Antibody Fv variants against UPF0250 protein COSY_0496

The target is COSY_0496 from Vesicomyosocius okutanii subsp. Calyptogena okutanii: MITVNSTSETLFNFPCDYSIKIFGKNCEKFQNTICTIVERHTHKLNPNKITKKHSSKGNYVSFSIRIIANSRIQLDSINQDLKNCNLVSYVL

The starting Fv is: VH: QVQLVQSGAEVKKPGASVKVSCKASGYDLEDYIMHWVRQAPGQGLEWMGYIFQFVNAIKYNEKFRGKATMTSDTSASTAYMELSSLRSDDTAVYYCARSVFTQGLSAYWGQGTTVTVSS VL: DIVMTQSPSTLSASVGDRVTITCKASQDINNFLAWYQQKPGKAPKLLISDATTLQSGVPSRFSGSGSGTEFTLTISSLQPDDFATYFCQQFYSGLATFGQGTKLEIK

The predicted pose of the binder on its target:
Amino acid sequence: MITVNSTSETLFNFPCDYSIKIFGKNCEKFQNTICTIVERHTHKLNPNKITKKHSSKGNYVSFSIRIIANSRIQLDSINQDLKNCNLVSYVL
Amino acid sequence: QVQLVQSGAEVKKPGASVKVSCKASGYDLEDYIMHWVRQAPGQGLEWMGYIFQFVNAIKYNEKFRGKATMTSDTSASTAYMELSSLRSDDTAVYYCARSVFTQGLSAYWGQGTTVTVSS
Amino acid sequence: DIVMTQSPSTLSASVGDRVTITCKASQDINNFLAWYQQKPGKAPKLLISDATTLQSGVPSRFSGSGSGTEFTLTISSLQPDDFATYFCQQFYSGLATFGQGTKLEIK
């Protein structure tokens, strides 16, 4: 397992475990849309590696998707596609 | 109409503390990232950290760890930033800034709070 | 930490001039770069996101370019309202860092 350096904001030892946190409006297509985007750049997602949280009033959701990241280019591509999605508010 | 209104100017002596408030209206405070940014006189913008209540996340610029404490009170729709053990070089304007709906960029800013530390 | 370096620190120009401000990142930040305008006594105003995307209500004379480590903000024909300080900011990492700023002054 490659350890991600928590004090270095941009350095990764690939391949590594990476958790993508995706936030957006609570709508019925949100999960399928973001999973489709992530799966363009990685293997089919394991449902047990996806967790969901609702905002207190239920208007927003966050998804935490864990993947094995193989390169910075892969992560950048995922981030760019998610940022271009109208349903997505933040990617952390 | 998103609006961030900060508490008024403060004059403090070295060693004191100050707590700056940022009252949010037009949206639910917990649902968006709130950044804190400082600007010393004649100087550039310096990111201090963010708080994101939705997921109980707080991240500090390491320079401010132990110096700044960010909190929020969702029921009062108010974010806070407290500075401890004030020094003269803490004299600055302090801003709260809410990210835009997409991409986490700061499009909504408070008017700034001037903190002056002098003996 | 990602260091953002702007150049020049101060720029003197006249109305109608084309001006260019450069921002360099200490490492590759893809397109996760924003530009802000700040006038004295006021909070910063977001001009450009994702290196090139002009924000709503920002005049079209403003444009951004670049990716990776080098970025530019261009004002194609300087207007009186454009004399201000300009900052770049990266959002690639969990730390958001600003450049030191470029003060654009009337010549």

The site spans target strands carrying Phe23, Tyr60 and Ser89 to Leu92, neighboring loops, and a helical face from Asp76 to Asn84. At the start, VH covers the strands and the Ser55 to Lys57 loop, while VL meets the helix. Binder residues are marked VH or VL and numbered sequentially along each chain; unmarked residues belong to the target. All structures and binding changes here are computed predictions, not measurements.

The first candidate, VH F101H in CDR-H3, is predicted to weaken binding greatly. The phenylalanine rests against Lys25 and Tyr60 while its backbone hydrogen-bonds to Ser89. With histidine, the complex cannot be placed reliably. A smaller, more polar ring probably suits the tyrosine ring and the lysine's carbon chain less well.

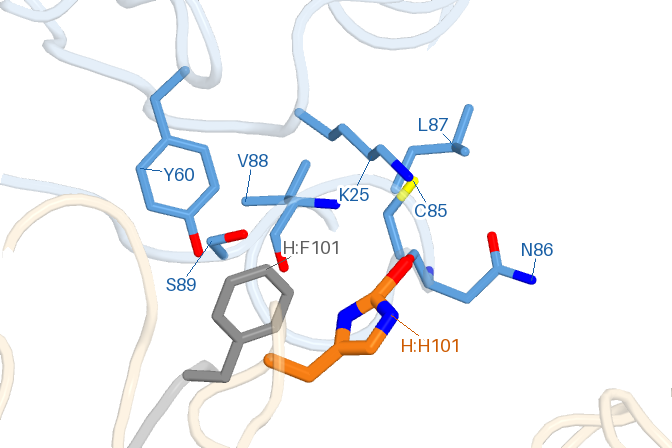
VH F101H, with the old side chain in gray, the new one in orange, and target residues including Lys25, Tyr60 and Ser89 in blue. The close-ups each come from a single predicted structure, whose polar contacts are dashed; some don't hold up in repeat predictions, and the text doesn't count them.

VH V55F in CDR-H2 is predicted to be neutral. Valine touches Phe23, whereas phenylalanine reaches Lys21, Ser62 and Leu92. The pose shifts, and VH Ile33 and VH Phe52 lose their packing against Tyr90, so gains and losses may cancel. The starting Fv remains the incumbent, the best design so far.

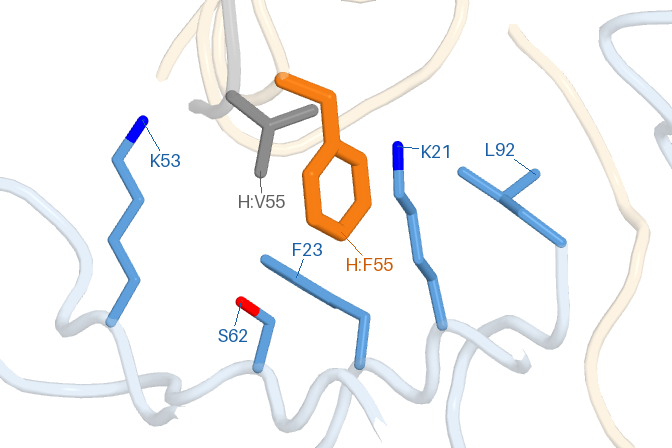
VH V55F beside Lys21, Phe23, Ser62 and Leu92.

Pairing VH V55F with VH S99I gives a better predicted binder. VH Phe55 again reaches Lys21, Ser62 and Leu92. In CDR-H3, the serine packs against Tyr90 and hydrogen-bonds to it, while isoleucine only grazes it. In the shifted pose, however, VH Val100 meets Ser89 and VH Thr102 bonds to the Val88 backbone. Since V55F alone is neutral, S99I appears to matter, perhaps by reseating the loop, though it may need its partner. Both mutations enter the incumbent.

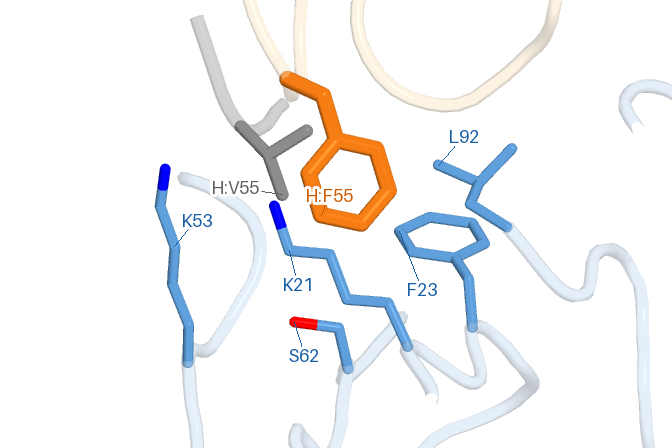
VH V55F in the double mutant, with Lys21, Phe23, Ser62 and Leu92.

VL G94N in CDR-L3 is predicted to strengthen binding greatly and is carried forward. Glycine makes only glancing contact with Thr3, whereas asparagine hydrogen-bonds to the backbone of Val91. An amide is well suited to pairing with exposed strand backbone, which plausibly outweighs the CDR-H3 packing lost as the pose moves.

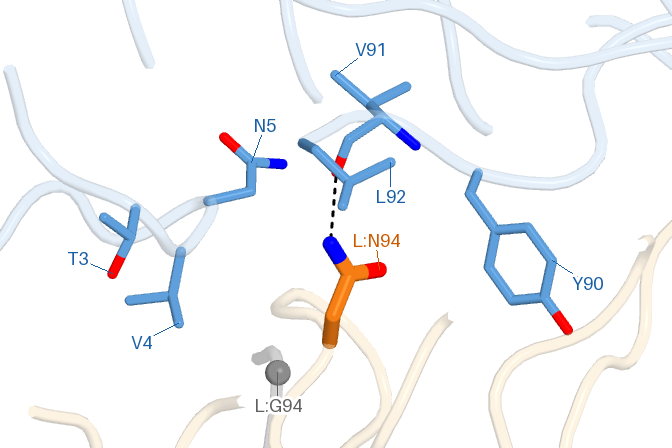
VL G94N near Thr3, Tyr90, Val91 and Leu92.

Next door, VL L95V is computed to be unfavorable. Leucine lies against Val4, while the shorter valine meets Thr7. The Fv shifts, and despite new contacts from VH Thr102, VH Val100 leaves Tyr90 and VL Tyr92 stops packing against Gln80. The cost may lie in that rearrangement as much as in the shorter reach.

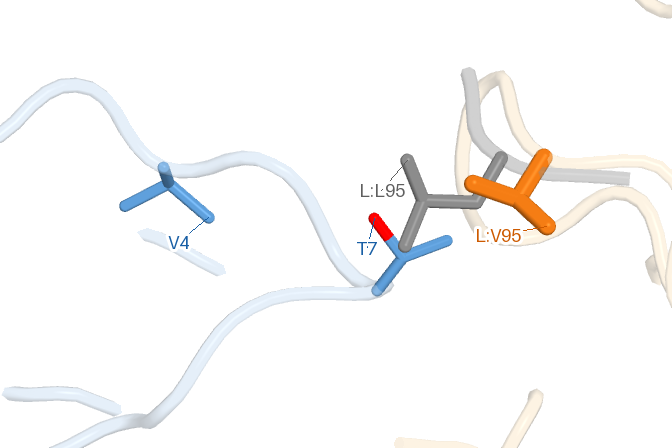
VL L95V with Val4 and Thr7.

With VH Q103Y in CDR-H3, the Fv is expected to be a much weaker binder. The incumbent's glutamine lies against Lys25 and Asn86, hydrogen-bonding to the latter through both backbone and side chain. The tyrosine candidate has no dependable pose, so it is only an inference that a rigid ring fits poorly where a flexible amide sits.

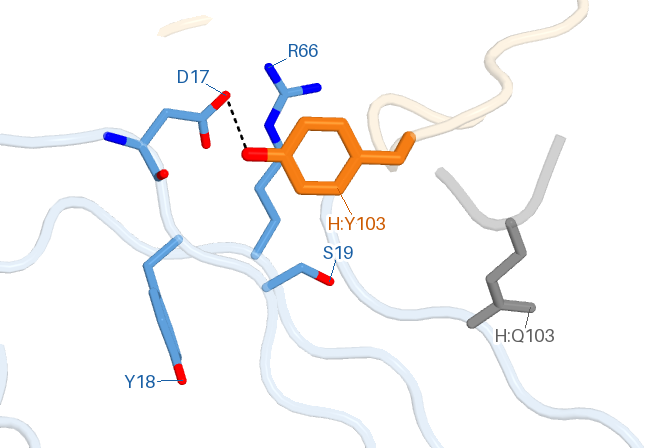
VH Q103Y, with the old binder overlaid on the new pose, near Asp17, Tyr18, Ser19 and Arg66.

The combination of VH I33E and VL F91D is predicted to be strongly deleterious. VH Ile33 in CDR-H1 packs against Tyr90 and bonds to it through its backbone, while VL Phe91 in CDR-L3 only brushes Lys83. No trustworthy arrangement emerges for the mutant. Burying carboxylates in place of hydrophobic groups is likely costly, but neither mutation can be singled out.

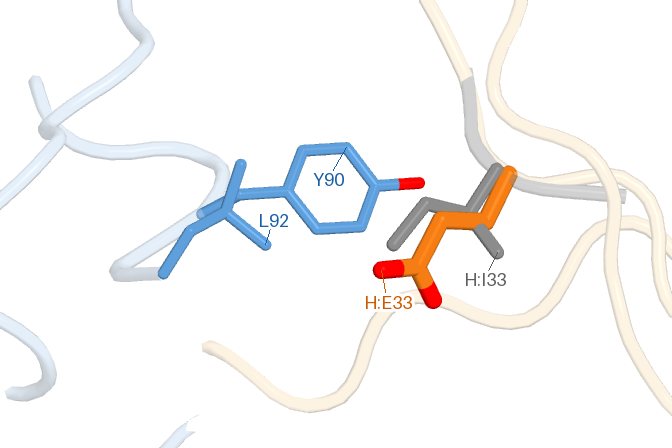
VH I33E next to Tyr90 and Leu92.

VH K59H in CDR-H2 makes a slightly poorer predicted binder. Lysine has no persistent target contact, and histidine scarcely reaches Ser6. The local contacts do not explain the small decline, though more distant changes, such as lost packing between VH Asp28 and Lys57, may contribute.

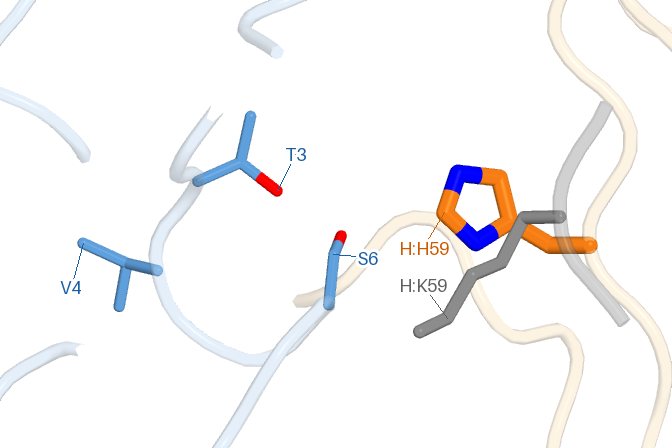
VH K59H with Thr3, Val4 and Ser6.

In the same loop, VH F54Y is predicted to weaken binding. Either ring sits among Phe23, Lys53, His54, Ser55 and Ser62, and tyrosine adds hydrogen bonds to Lys53 and Ser62. Those bonds may not repay the cost of stripping water from the hydroxyl, and neighboring VH Phe55 also loses contact with Lys21. The incumbent keeps phenylalanine.

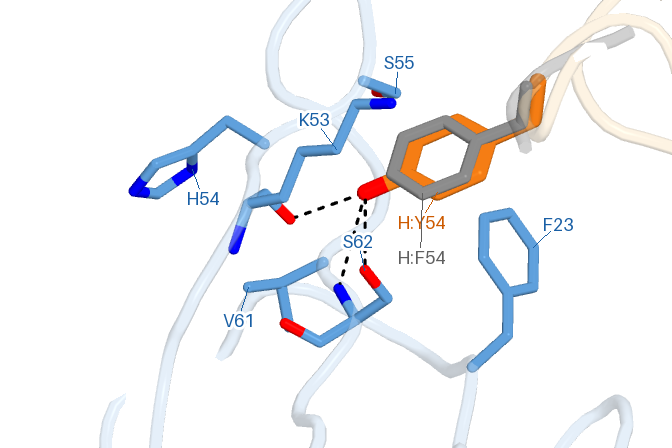
VH F54Y among Phe23, Lys53, His54, Ser55 and Ser62.

VL Y92Q in CDR-L3 leaves predicted binding about the same and is not adopted. Tyrosine leans on Gln80 and bonds to Lys83 through its backbone; glutamine hydrogen-bonds to Gln80, with its backbone turning to Asn79. This polar helical face seems to accept either arrangement.

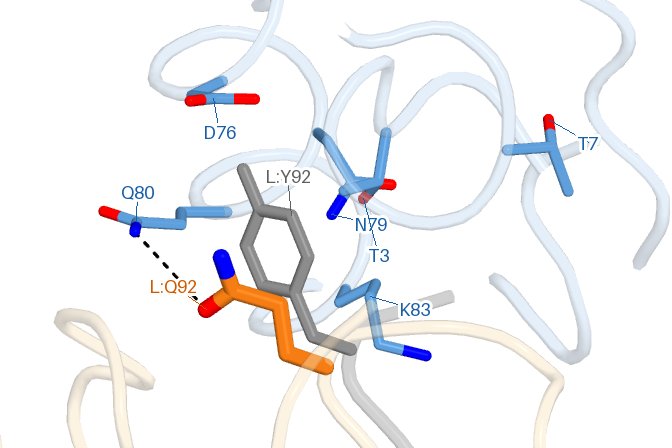
VL Y92Q alongside Asp76, Asn79, Gln80 and Lys83.

The CDR-H2 mutation VH Y50V is computed to be highly unfavorable. Tyrosine only skims Leu92, and valine only skims Ile2 and Val4, so direct contacts explain little. Elsewhere, VH Phe55 loses Phe23 and VH Val100 loses Tyr90, suggesting that the large ring supports the surrounding binding loops.

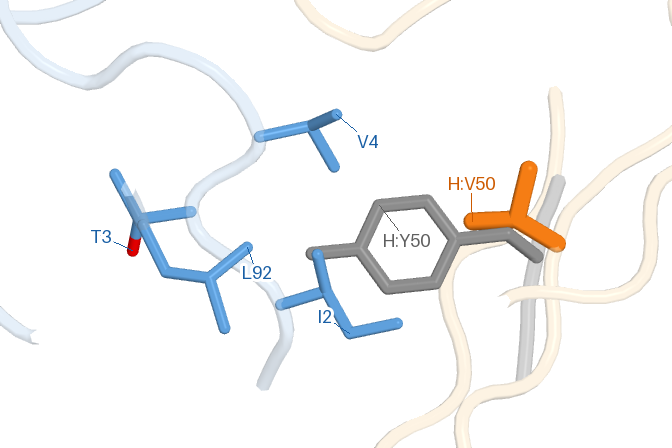
VH Y50V near Ile2, Val4 and Leu92.

VL N94I yields a poorer predicted binder. Isoleucine's side chain cannot make the hydrogen bond to the Val91 backbone, and in the shifted pose it offers only marginal contact with Tyr90 and Leu92. As glycine also trails asparagine, the position appears to reward the polar bond more than added bulk.

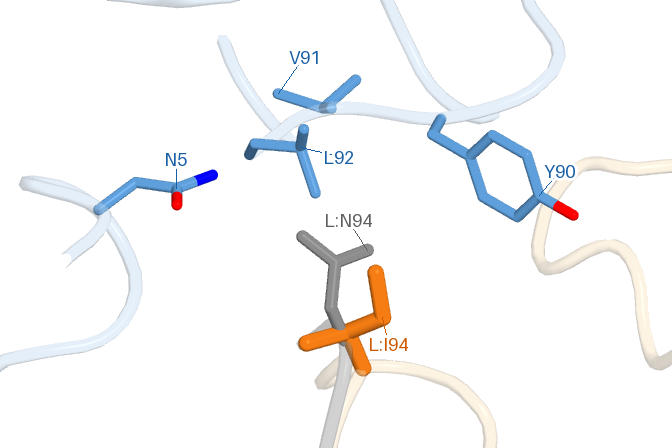
VL N94I beside Tyr90, Val91 and Leu92.

A candidate carrying VL N31Q in CDR-L1 is expected to be a stronger binder and becomes the incumbent. Asparagine hardly reaches Asn84, whereas glutamine hydrogen-bonds to it. The extra methylene probably brings the same amide chemistry into range. VH Val100 also regains its packing against Ser89.

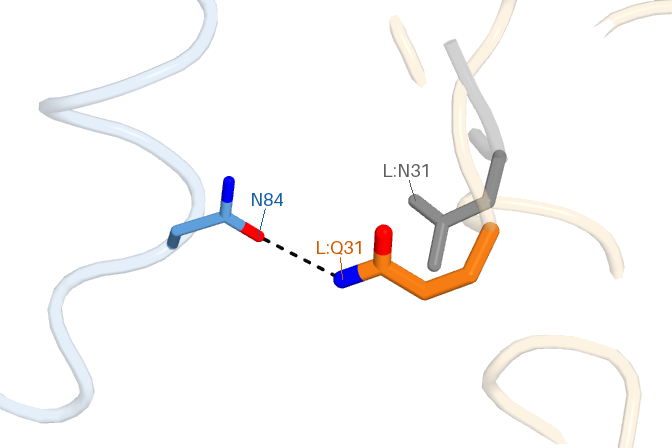
VL N31Q with Asn84.

VH V100S in CDR-H3 is predicted to be roughly neutral, so valine stays. Valine lies against Ser89 and Tyr90, while serine keeps only a faint contact with Tyr90. VH Thr102 trades Val88 for Ser89, and VL Asp1 gains backbone hydrogen bonds to Thr3 and Asn5, which may offset the lost packing.

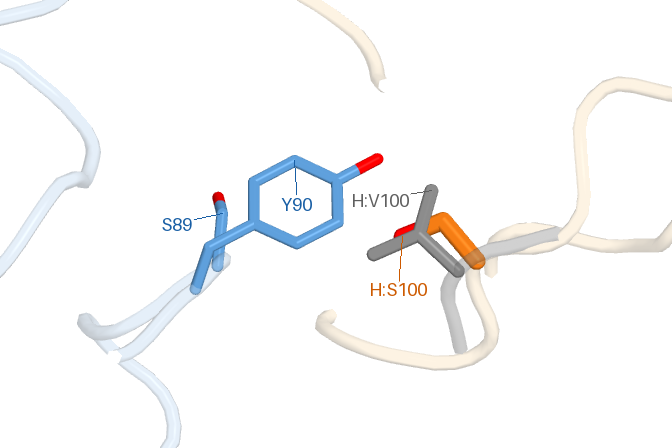
VH V100S next to Ser89 and Tyr90.

The best design overall carries VH V55F, VH S99I, VL N31Q and VL G94N. It is a far better predicted binder than the start, and its interface is modelled with confidence.

Its sequence is: VH: QVQLVQSGAEVKKPGASVKVSCKASGYDLEDYIMHWVRQAPGQGLEWMGYIFQFFNAIKYNEKFRGKATMTSDTSASTAYMELSSLRSDDTAVYYCARIVFTQGLSAYWGQGTTVTVSS VL: DIVMTQSPSTLSASVGDRVTITCKASQDINQFLAWYQQKPGKAPKLLISDATTLQSGVPSRFSGSGSGTEFTLTISSLQPDDFATYFCQQFYSNLATFGQGTKLEIK

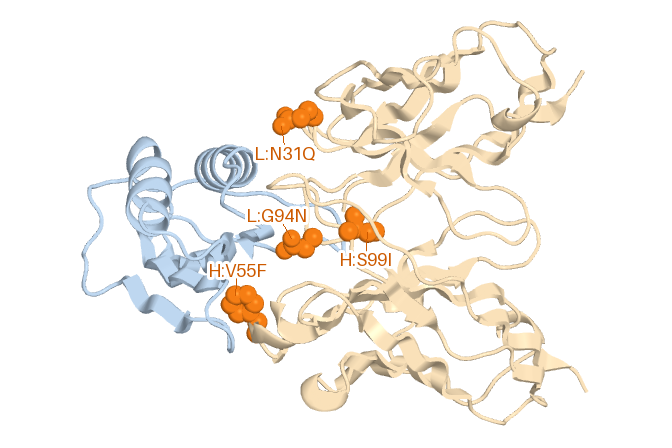
The whole final complex, with the target in pale blue, the binder in pale orange and the side chains that differ from the start as orange spheres.

The predictions favor a hydrophobic, largely aromatic VH surface over the target's strands. VH Tyr32, VH Ile33 and VH Phe52 gather around Tyr90, while VH Phe54 and VH Phe55 join VH Phe52 on Phe23, with VH Ile99 helping in the presence of VH Phe55. Around this patch, the favored groups are amides of the right reach: VL Asn94 for the Val91 backbone, VL Gln31 for Asn84, and VH Gln103 for the Asn86 loop. VH Asp28 and VH Glu30 engage Lys57 and Ser56, respectively, though neither is varied here.

They also favor keeping VL Leu95, and the rings of VH Tyr50 and VH Phe101, although none is a prominent contact in the final complex. VL position 92 tolerates glutamine and VH position 100 tolerates serine. The changes to avoid are a hydroxyl on VH Phe54, tyrosine at VH 103, histidine at VH 101, valine at VH 50, loss of the amide at VL 94, and acidic residues placed together at VH 33 and VL 91.